Reading a nanobody interface on ElaA, one mutant at a time

The surface this nanobody covers on ElaA, a protein from Enterobacterales, is a patch of strands and loops where greasy and aromatic side chains lie among acidic ones.

The target sequence: MDGDDLVGDNRHILGWHQDELVAYARILKSDNESDPVVIGRVIVSDAWRGAKLGQQLMAKTLESCGRHWPDKPLYLGAQAHLQPFYARFGFIPVTDVYDEDGIPHRGMAREVHQA

The starting nanobody: QGQLVESGGGLVQPGGSLRLSCADAGSFDNAMIIGWYRQAPGKERELVARIFARSDIKYADFVKGRFTISRDNAKSTLYLQMNSLKPEDTAMYYCAKIIYPFPSNRKDYWGQGTRVTVSA

Predicted structure:
Amino acid sequence: MDGDDLVGDNRHILGWHQDELVAYARILKSDNESDPVVIGRVIVSDAWRGAKLGQQLMAKTLESCGRHWPDKPLYLGAQAHLQPFYARFGFIPVTDVYDEDGIPHRGMAREVHQA
Amino acid sequence: QGQLVESGGGLVQPGGSLRLSCADAGSFDNAMIIGWYRQAPGKERELVARIFARSDIKYADFVKGRFTISRDNAKSTLYLQMNSLKPEDTAMYYCAKIIYPFPSNRKDYWGQGTRVTVSA
């Protein structure tokens, strides 16, 4: 079970198992029409190991983005080792690898047309 | 790191052309967006043109084909070719680099601006 709440222009995707919050994603939309929609704070509880819950969270996040902003591209800054995970959802690398707080990251984008 | 320096502004007659340049002492390679914005006196800053994800270009509606944004990766330089200039294009023009590192917040880097004046 999950939720899609609006806080300002931001949305939050909540994943529940029974009464425990086990997954969370944050959708950030700028007021600037020319900016992409940014997906941030993708978090899955360690207790729910494996990529299956992460896949469900991303599917719901993408569904929400497609409903609310069908004409906007999506962007996220990925930890570099998670590039294959996001690639399964149509994200492609669009920056070089860069260091953020000692961890390699890479910007990834998903174009408006379905990948 | 976030030091952007614009050049190429000046005084020009209506119908004239200018080429703005923006040099980045760092690199554009980690940017989500690089672009040009402008602010006329008494108005809010507005988008002129930007490049998203290295190749996705968007222009403000008022550009109407008159301006062209481009980049030269070898020189770490962003350009704005401005043709058919009008008095309403008079403004301070700013170069910007926008980075959105996960999980950190958005970071915006701006140059000091270069003045463009279009008058008869």
């Amino acid at each position: 079970m999950d939720g899609d709440d609006l806080v300002g222009d931001n949305r939050h995707i909540l994943g529940w198992h029974q009464d425990e919050l086990v997954a969370y994603a944050r959708i950030l939309k700028s007021d600037n029409e020319s900016d992409p929609v940014v997906i941030g704070r993708v978090i899955v509880s360690d207790a729910w190991r494996g990529a299956k819950l992460g896949q469900q969270l991303m599917a719901k996040t993408l569904e929400s983005c497609g409903r609310h902003w069908p004409d906007k591209p999506l962007y996220l800054g990925a930890q570099a080792h998670l590039q294959p995970f996001y690639a399964r959802f149509g994200f492609i690398p669009v920056t070089d690898v860069y260091d953020e707080d000692g961890i390699p990251h890479r910007g990834m984008a998903r174009e408006v047309h379905q990948a | 790191q976030g030091q952007l320096v614009e050049s190429g502004g000046g005084l020009v007659q209506p119908g004239g052309s200018l080429r703005l340049s923006c040099a980045d002492a760092g690199s554009f390679d980690n940017a989500m967006i690089i672009g040009w914005y402008r602010q006329a006196p008494g108005k809010e800053r507005e988008l002129v043109a930007r490049i998203f994800a290295r190749s996705d270009i968007k222009y403000a509606d008022f550009v109407k084909g008159r301006f062209t944004i481009s980049r030269d990766n070898a020189k770490s330089t962003l350009y704005l070719q401005m043709n058919s200039l009008k008095p309403e294009d008079t403004a301070m023009y700013y170069c910007a680099k926008i980075i959105y590192p996960f999980p950190s917040n958005r970071k915006d880097y701006w140059g000091q601006g270069t003045r463009v004046t279009v008058s008869a």

Every structure and outcome here is a computed prediction, untested by experiment. Each mutant is built on the best design so far and compared with it. Numbering runs sequentially along each chain, without an antibody scheme, and mutations are always in the nanobody, whose binding loops are CDR1, CDR2 and CDR3.

Problem: In CDR2, R54 touches ElaA's V94 and T95 and forms a salt bridge with its D96. In CDR3, P103 has no steady partner. What does R54→F + P103→T do?

Solution: The pair is predicted to be harmful and is dropped. No reliable pose emerges. Losing the salt bridge or proline's stiffness could be responsible.

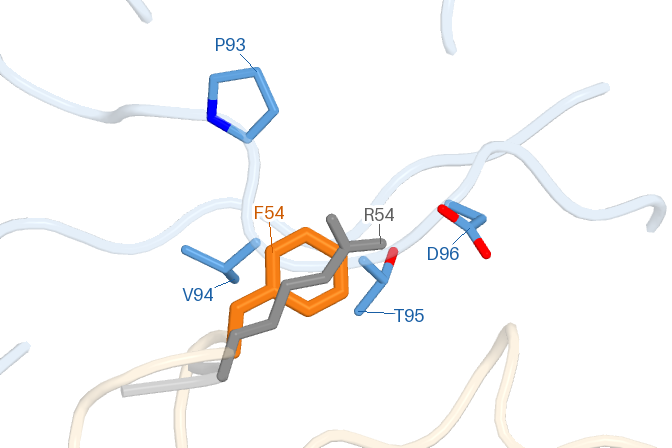
R54→F near target P93 through D96, with the old side chain gray, the new one orange and target residues blue. Each close-up shows one of several predicted models, with close polar atoms joined by dashes; the text counts only contacts that most of the models share.

Problem: CDR1's M32 rests on target P36, V38 and Y75, and CDR3's F102 on target R41, G77 and H105. How does M32→L + F102→S fare?

Solution: It outperforms the start in silico, and both mutations are kept. The nanobody shifts, putting L32 on target Y75 and V94 and S102 on target Y98. Its framework gains contacts, and its D29 leaves ElaA's like-charged D96. The new seating may explain the gain, but neither mutation can be credited alone.

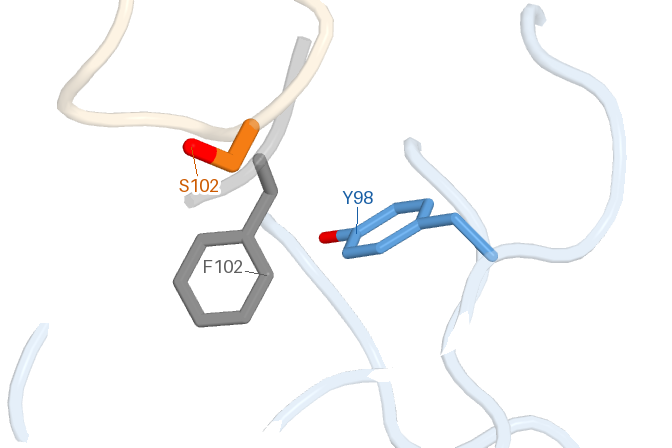
F102→S beside target Y98, with the old binder laid onto the new pose.

Problem: P101 in CDR3 only grazes target Y98. What happens with P101→R?

Solution: The mutation is predicted to strengthen binding and carries forward. R101 lies against target Y98 and makes backbone hydrogen bonds to it and Y75, plausibly because removing proline frees the backbone.

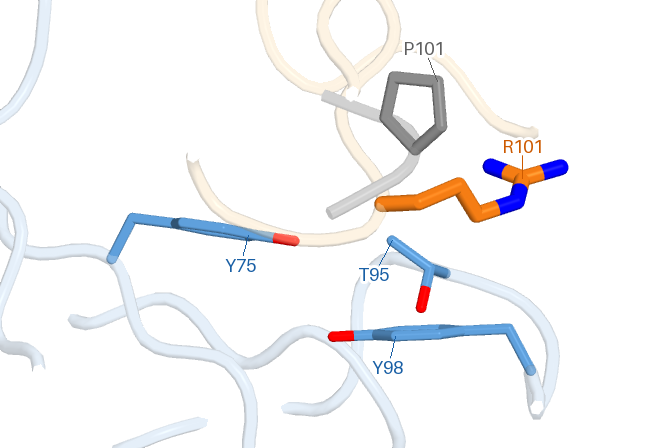
P101→R with target Y75, T95 and Y98.

Problem: CDR2's F52 sits against target P36, P73 and A109, and CDR3's Y100 against target Y75. What about F52→D + Y100→W?

Solution: The calculation strongly disfavors this mutant, which is discarded. It has no dependable pose. A charge in a greasy patch is a likely cost, though the two mutations are not separated.

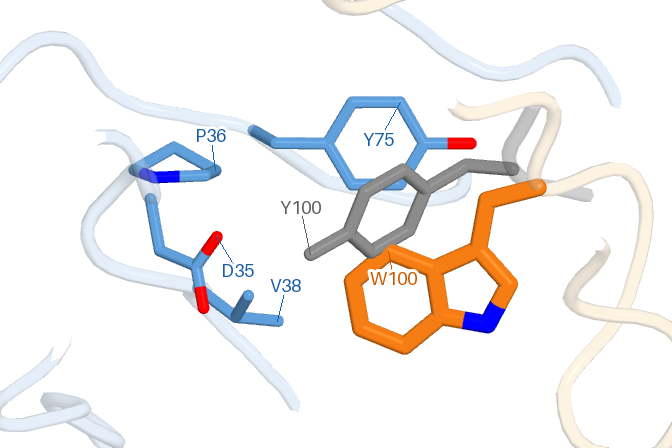
Y100→W laid onto the earlier pose, near target D35, P36, V38 and Y75.

Problem: Little A53 in CDR2 touches target E111. How does A53→W compare?

Solution: It underperforms in silico, so alanine stays. Tryptophan adds target I92 and V94, but the nanobody's R54 loses I92 and its D56 loses a backbone hydrogen bond to E111. The ring seems to displace its neighbors.

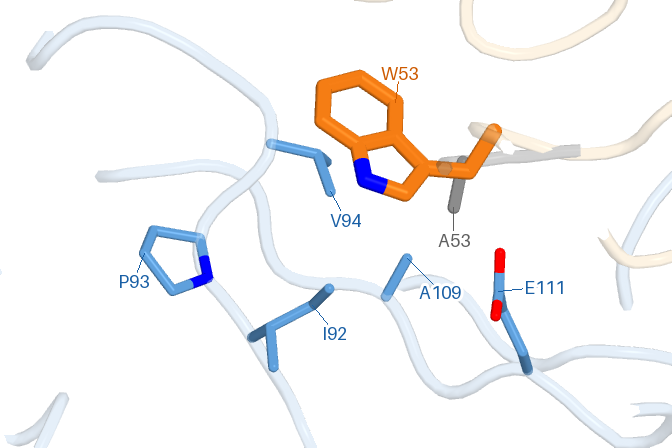
A53→W among target I92, V94 and E111.

Problem: At that same contact with target E111, what does A53→L do?

Solution: Leucine is predicted to weaken binding greatly and is rejected. It reaches target I92 and A109, while the nanobody's R101 loses its bonds to target Y75 and Y98. Bulk in CDR2 may unsettle CDR3.

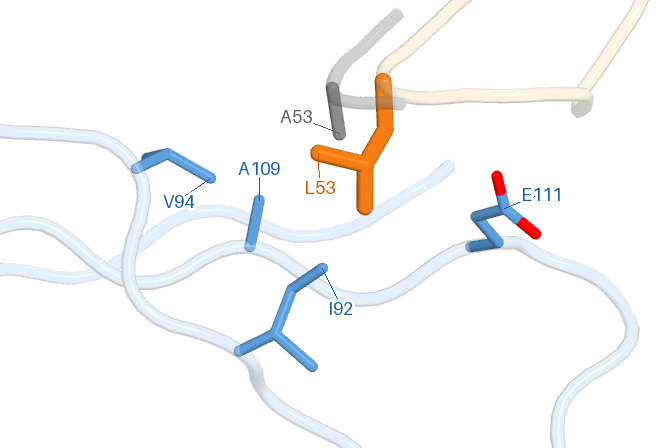
A53→L among target I92, V94, A109 and E111.

Problem: CDR1's N30 skims target V94 and D96, while Y100 leans on target Y75. What comes of N30→Q + Y100→W?

Solution: The pair is favored by the calculation and adopted. Q30 hardly engages, but W100 spreads over target D35, P36, V38 and Y75, making a backbone hydrogen bond to Y75 as R101 loses its own. The broader ring is a plausible, unproven cause, which also casts suspicion on F52→D in the earlier pairing.

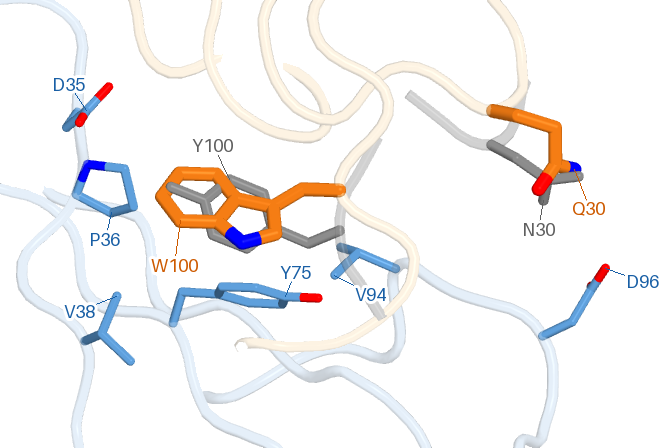
N30→Q + Y100→W with target D35, P36, V38, Y75, V94 and D96.

Problem: S102 touches target Y98. What does S102→F, a return to the starting residue, do in this pose?

Solution: It is predicted to be helpful and is retained. F102 now covers target L28, V38 and G40 and makes a backbone hydrogen bond to Y98, while the nanobody's Q30 engages target T95 and D96. Burying nonpolar strand surface probably helps, so the earlier gain may have come despite the serine.

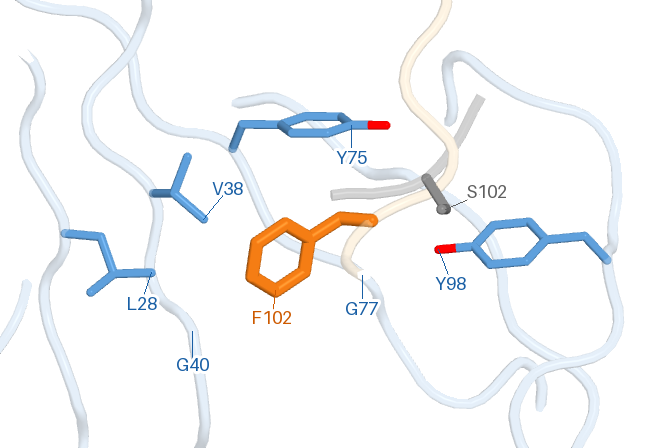
S102→F with target L28, V38, G40 and Y98.

Problem: CDR1's I33 brushes target S34 through P36, and R101 now pairs with target D96 and touches Y98. How does I33→L + R101→G do?

Solution: It underperforms badly in silico and is set aside. No trustworthy pose appears. Glycine removes a salt bridge and may loosen CDR3, but the leucine could contribute too.

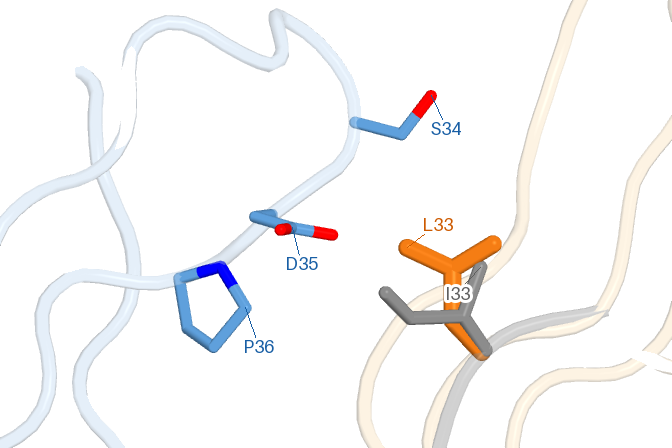
I33→L laid onto the earlier pose, beside target S34, D35 and P36.

Problem: Q30 contacts target T95 and hydrogen-bonds to the backbone of D96, while A53 meets target E111. What is the effect of Q30→G + A53→L?

Solution: Binding is predicted to weaken, and neither is kept. G30 makes only faint contact, while L53 touches target I92, V94, A109 and E111. Either the lost bond or crowding could be the cost.

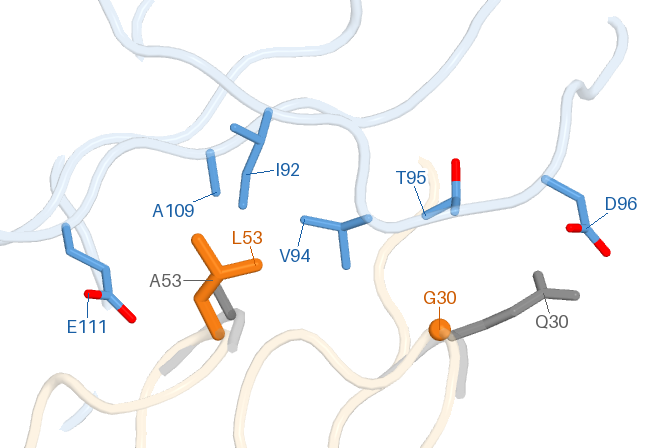
Q30→G + A53→L with target I92, V94, T95, D96, A109 and E111.

Problem: L32 nestles against target P36, Y75 and V94, and R101 holds its salt bridge to target D96. What follows from L32→Y + R101→Y?

Solution: The mutant is heavily disfavored by the calculation and dropped. The pose moves, with Y32 hydrogen-bonding to target P36's backbone and Y101 scarcely reaching target E100. ElaA's D96 loses both R101 and Q30 and faces the nanobody's acidic D29 again, probably a poor exchange.

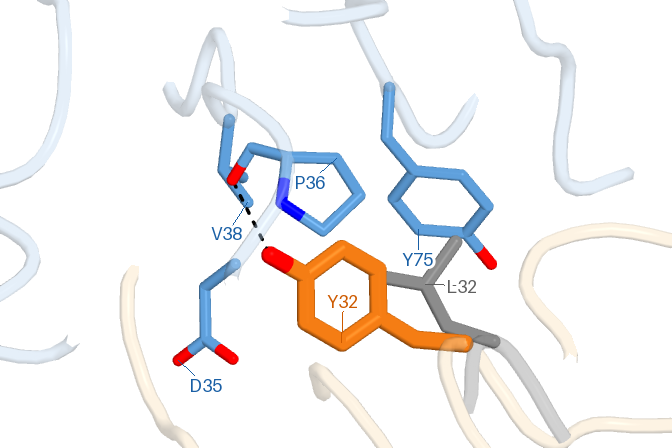
L32→Y near target P36, V38 and Y75, with the old binder laid onto the new pose.

Problem: R54 now lies along target I92 and hydrogen-bonds to P93 and E111. What does R54→S change?

Solution: It is predicted to be very harmful, so arginine remains. Serine finds no lasting contact, and the nanobody's D56 loses its backbone bond to target E111. The long side chain appears to brace CDR2.

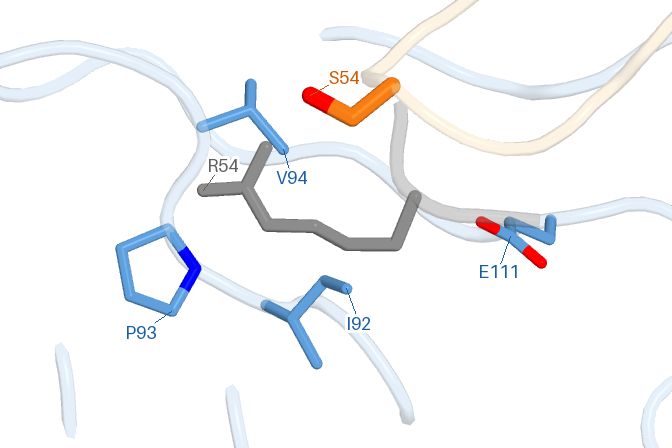
R54→S with target I92, P93, V94 and E111.

Problem: Q30 still touches target T95 and D96. What does Q30→G do alone?

Solution: It is predicted to be harmless, with no clear gain, and Q30 stays. Glycine merely skims target V94 and T95, so glutamine's contacts look dispensable. That points to A53→L as the liability when the two are combined.

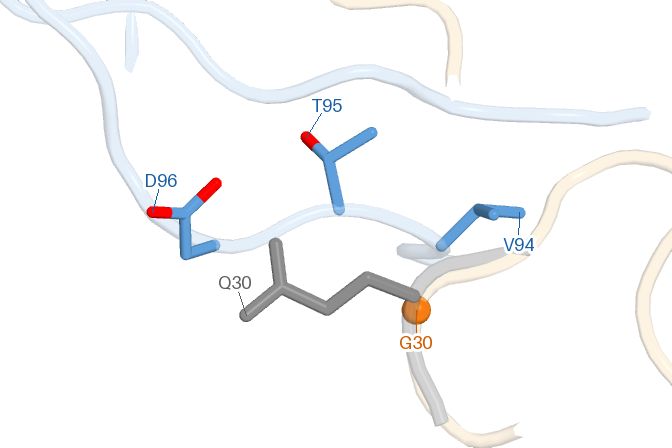
Q30→G beside target V94, T95 and D96.

Problem: F102 covers target L28, V38 and G40. How does F102→I compare?

Solution: Isoleucine underperforms in silico and is not kept. It touches only target Y98, and the nanobody's S104 loses its hydrogen bond to target E100. Greasiness without the ring's reach seems insufficient.

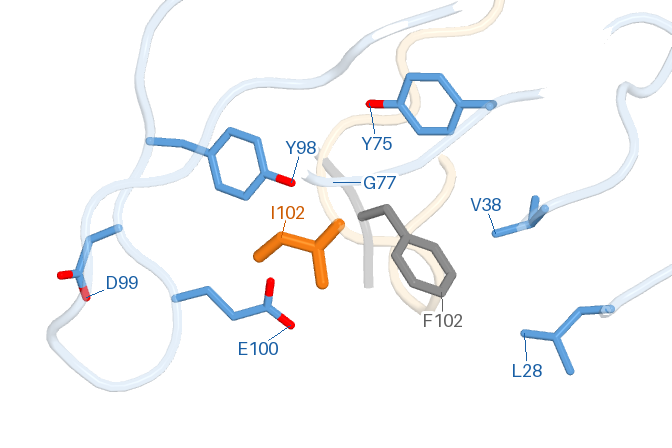
F102→I with target L28, V38, Y98 and E100.

Problem: F52 meets target P36, P73 and A109, and F102 meets target L28, V38 and G40. What about F52→L + F102→S?

Solution: The pair is predicted to weaken binding sharply, so both rings stay. L52 loses target A109, and S102 only grazes target Y98 and E100. Reduced nonpolar coverage at either site could explain it.

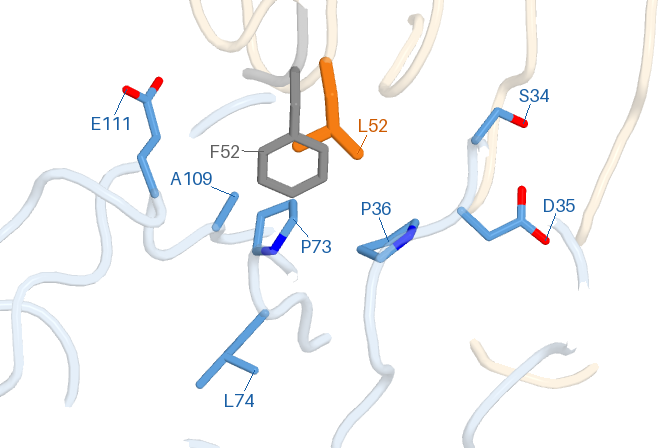
F52→L with target P36, P73 and A109.

Problem: W100 rests on target V38 and Y75, with a backbone hydrogen bond to the latter. How does W100→I fare?

Solution: It is strongly disfavored by the calculation and rejected. Isoleucine keeps target Y75 and the bond but loses V38, and the nanobody's F102 slips off target L28. Tryptophan may both cover the strands and position its neighbors.

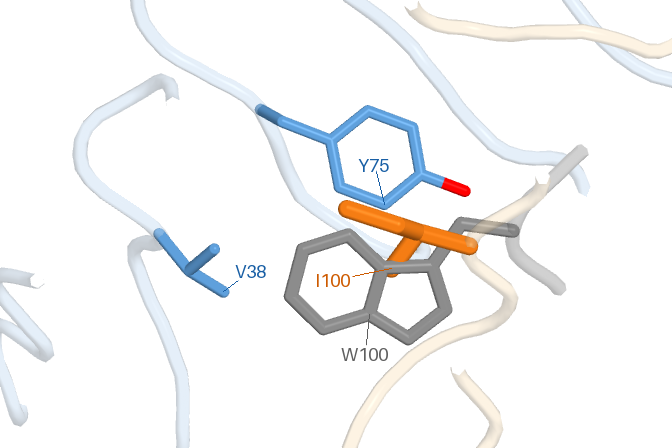
W100→I against target V38 and Y75.

Problem: A53 touches target E111, and CDR3's S104 hydrogen-bonds to target E100. What does A53→K + S104→N do?

Solution: It is predicted to be severely harmful and is discarded. With no credible pose, contacts cannot say why, though crowding by lysine would fit the other replacements of A53.

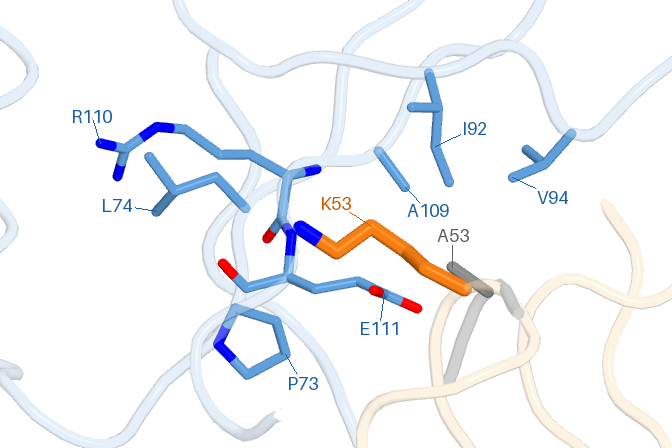
A53→K laid onto the earlier pose, near target I92, V94, A109 and E111.

Problem: CDR2's D56 hydrogen-bonds to target E111, V112 and H113. What is the result of D56→T?

Solution: It underperforms by a wide margin in silico, and aspartate stays. Threonine holds only target E111, to which the nanobody's R54 and S55 lose their backbone bonds. Aspartate likely organizes this whole network.

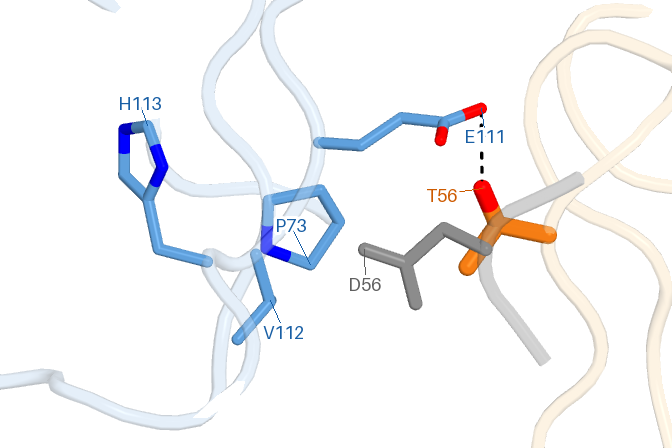
D56→T with target E111, V112 and H113.

The best design overall carries N30→Q + M32→L + Y100→W + P101→R. It far outperforms the start in silico, and its interface is predicted with confidence.

Its sequence: QGQLVESGGGLVQPGGSLRLSCADAGSFDQALIIGWYRQAPGKERELVARIFARSDIKYADFVKGRFTISRDNAKSTLYLQMNSLKPEDTAMYYCAKIIWRFPSNRKDYWGQGTRVTVSA

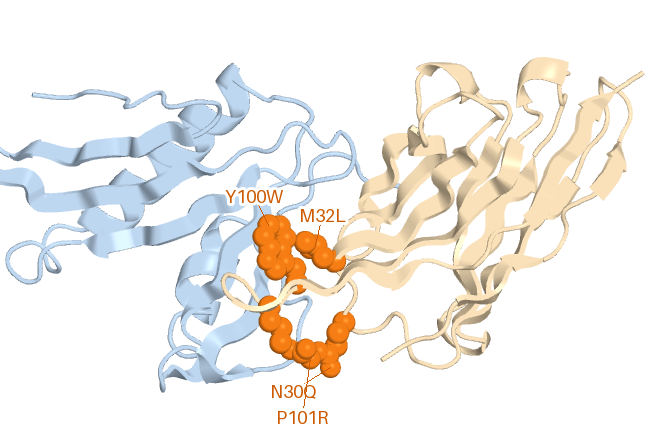
The final complex, with ElaA pale blue, the nanobody pale orange and side chains that differ from the start as orange spheres.

What does ElaA want from a binder? The predictions favor broad aromatic rings on its nonpolar surface: W100 on target V38 and Y75, F102 on target L28, V38 and G40, and probably F52 on target P36, P73 and A109. They also favor a polar grip from CDR2, with long R54 reaching target I92 and P93 and acidic D56 bonded to target E111 through H113. Arginine suits nanobody position 101, beside target D96 and Y98. Leucine fits at position 32, though it is never tested alone, and position 30 tolerates glycine.

The calculations argue against enlarging the nanobody's A53, even when that adds contacts, against trading its aromatic rings for smaller side chains, and against stripping away the charged residues that appear to anchor CDR2 and CDR3.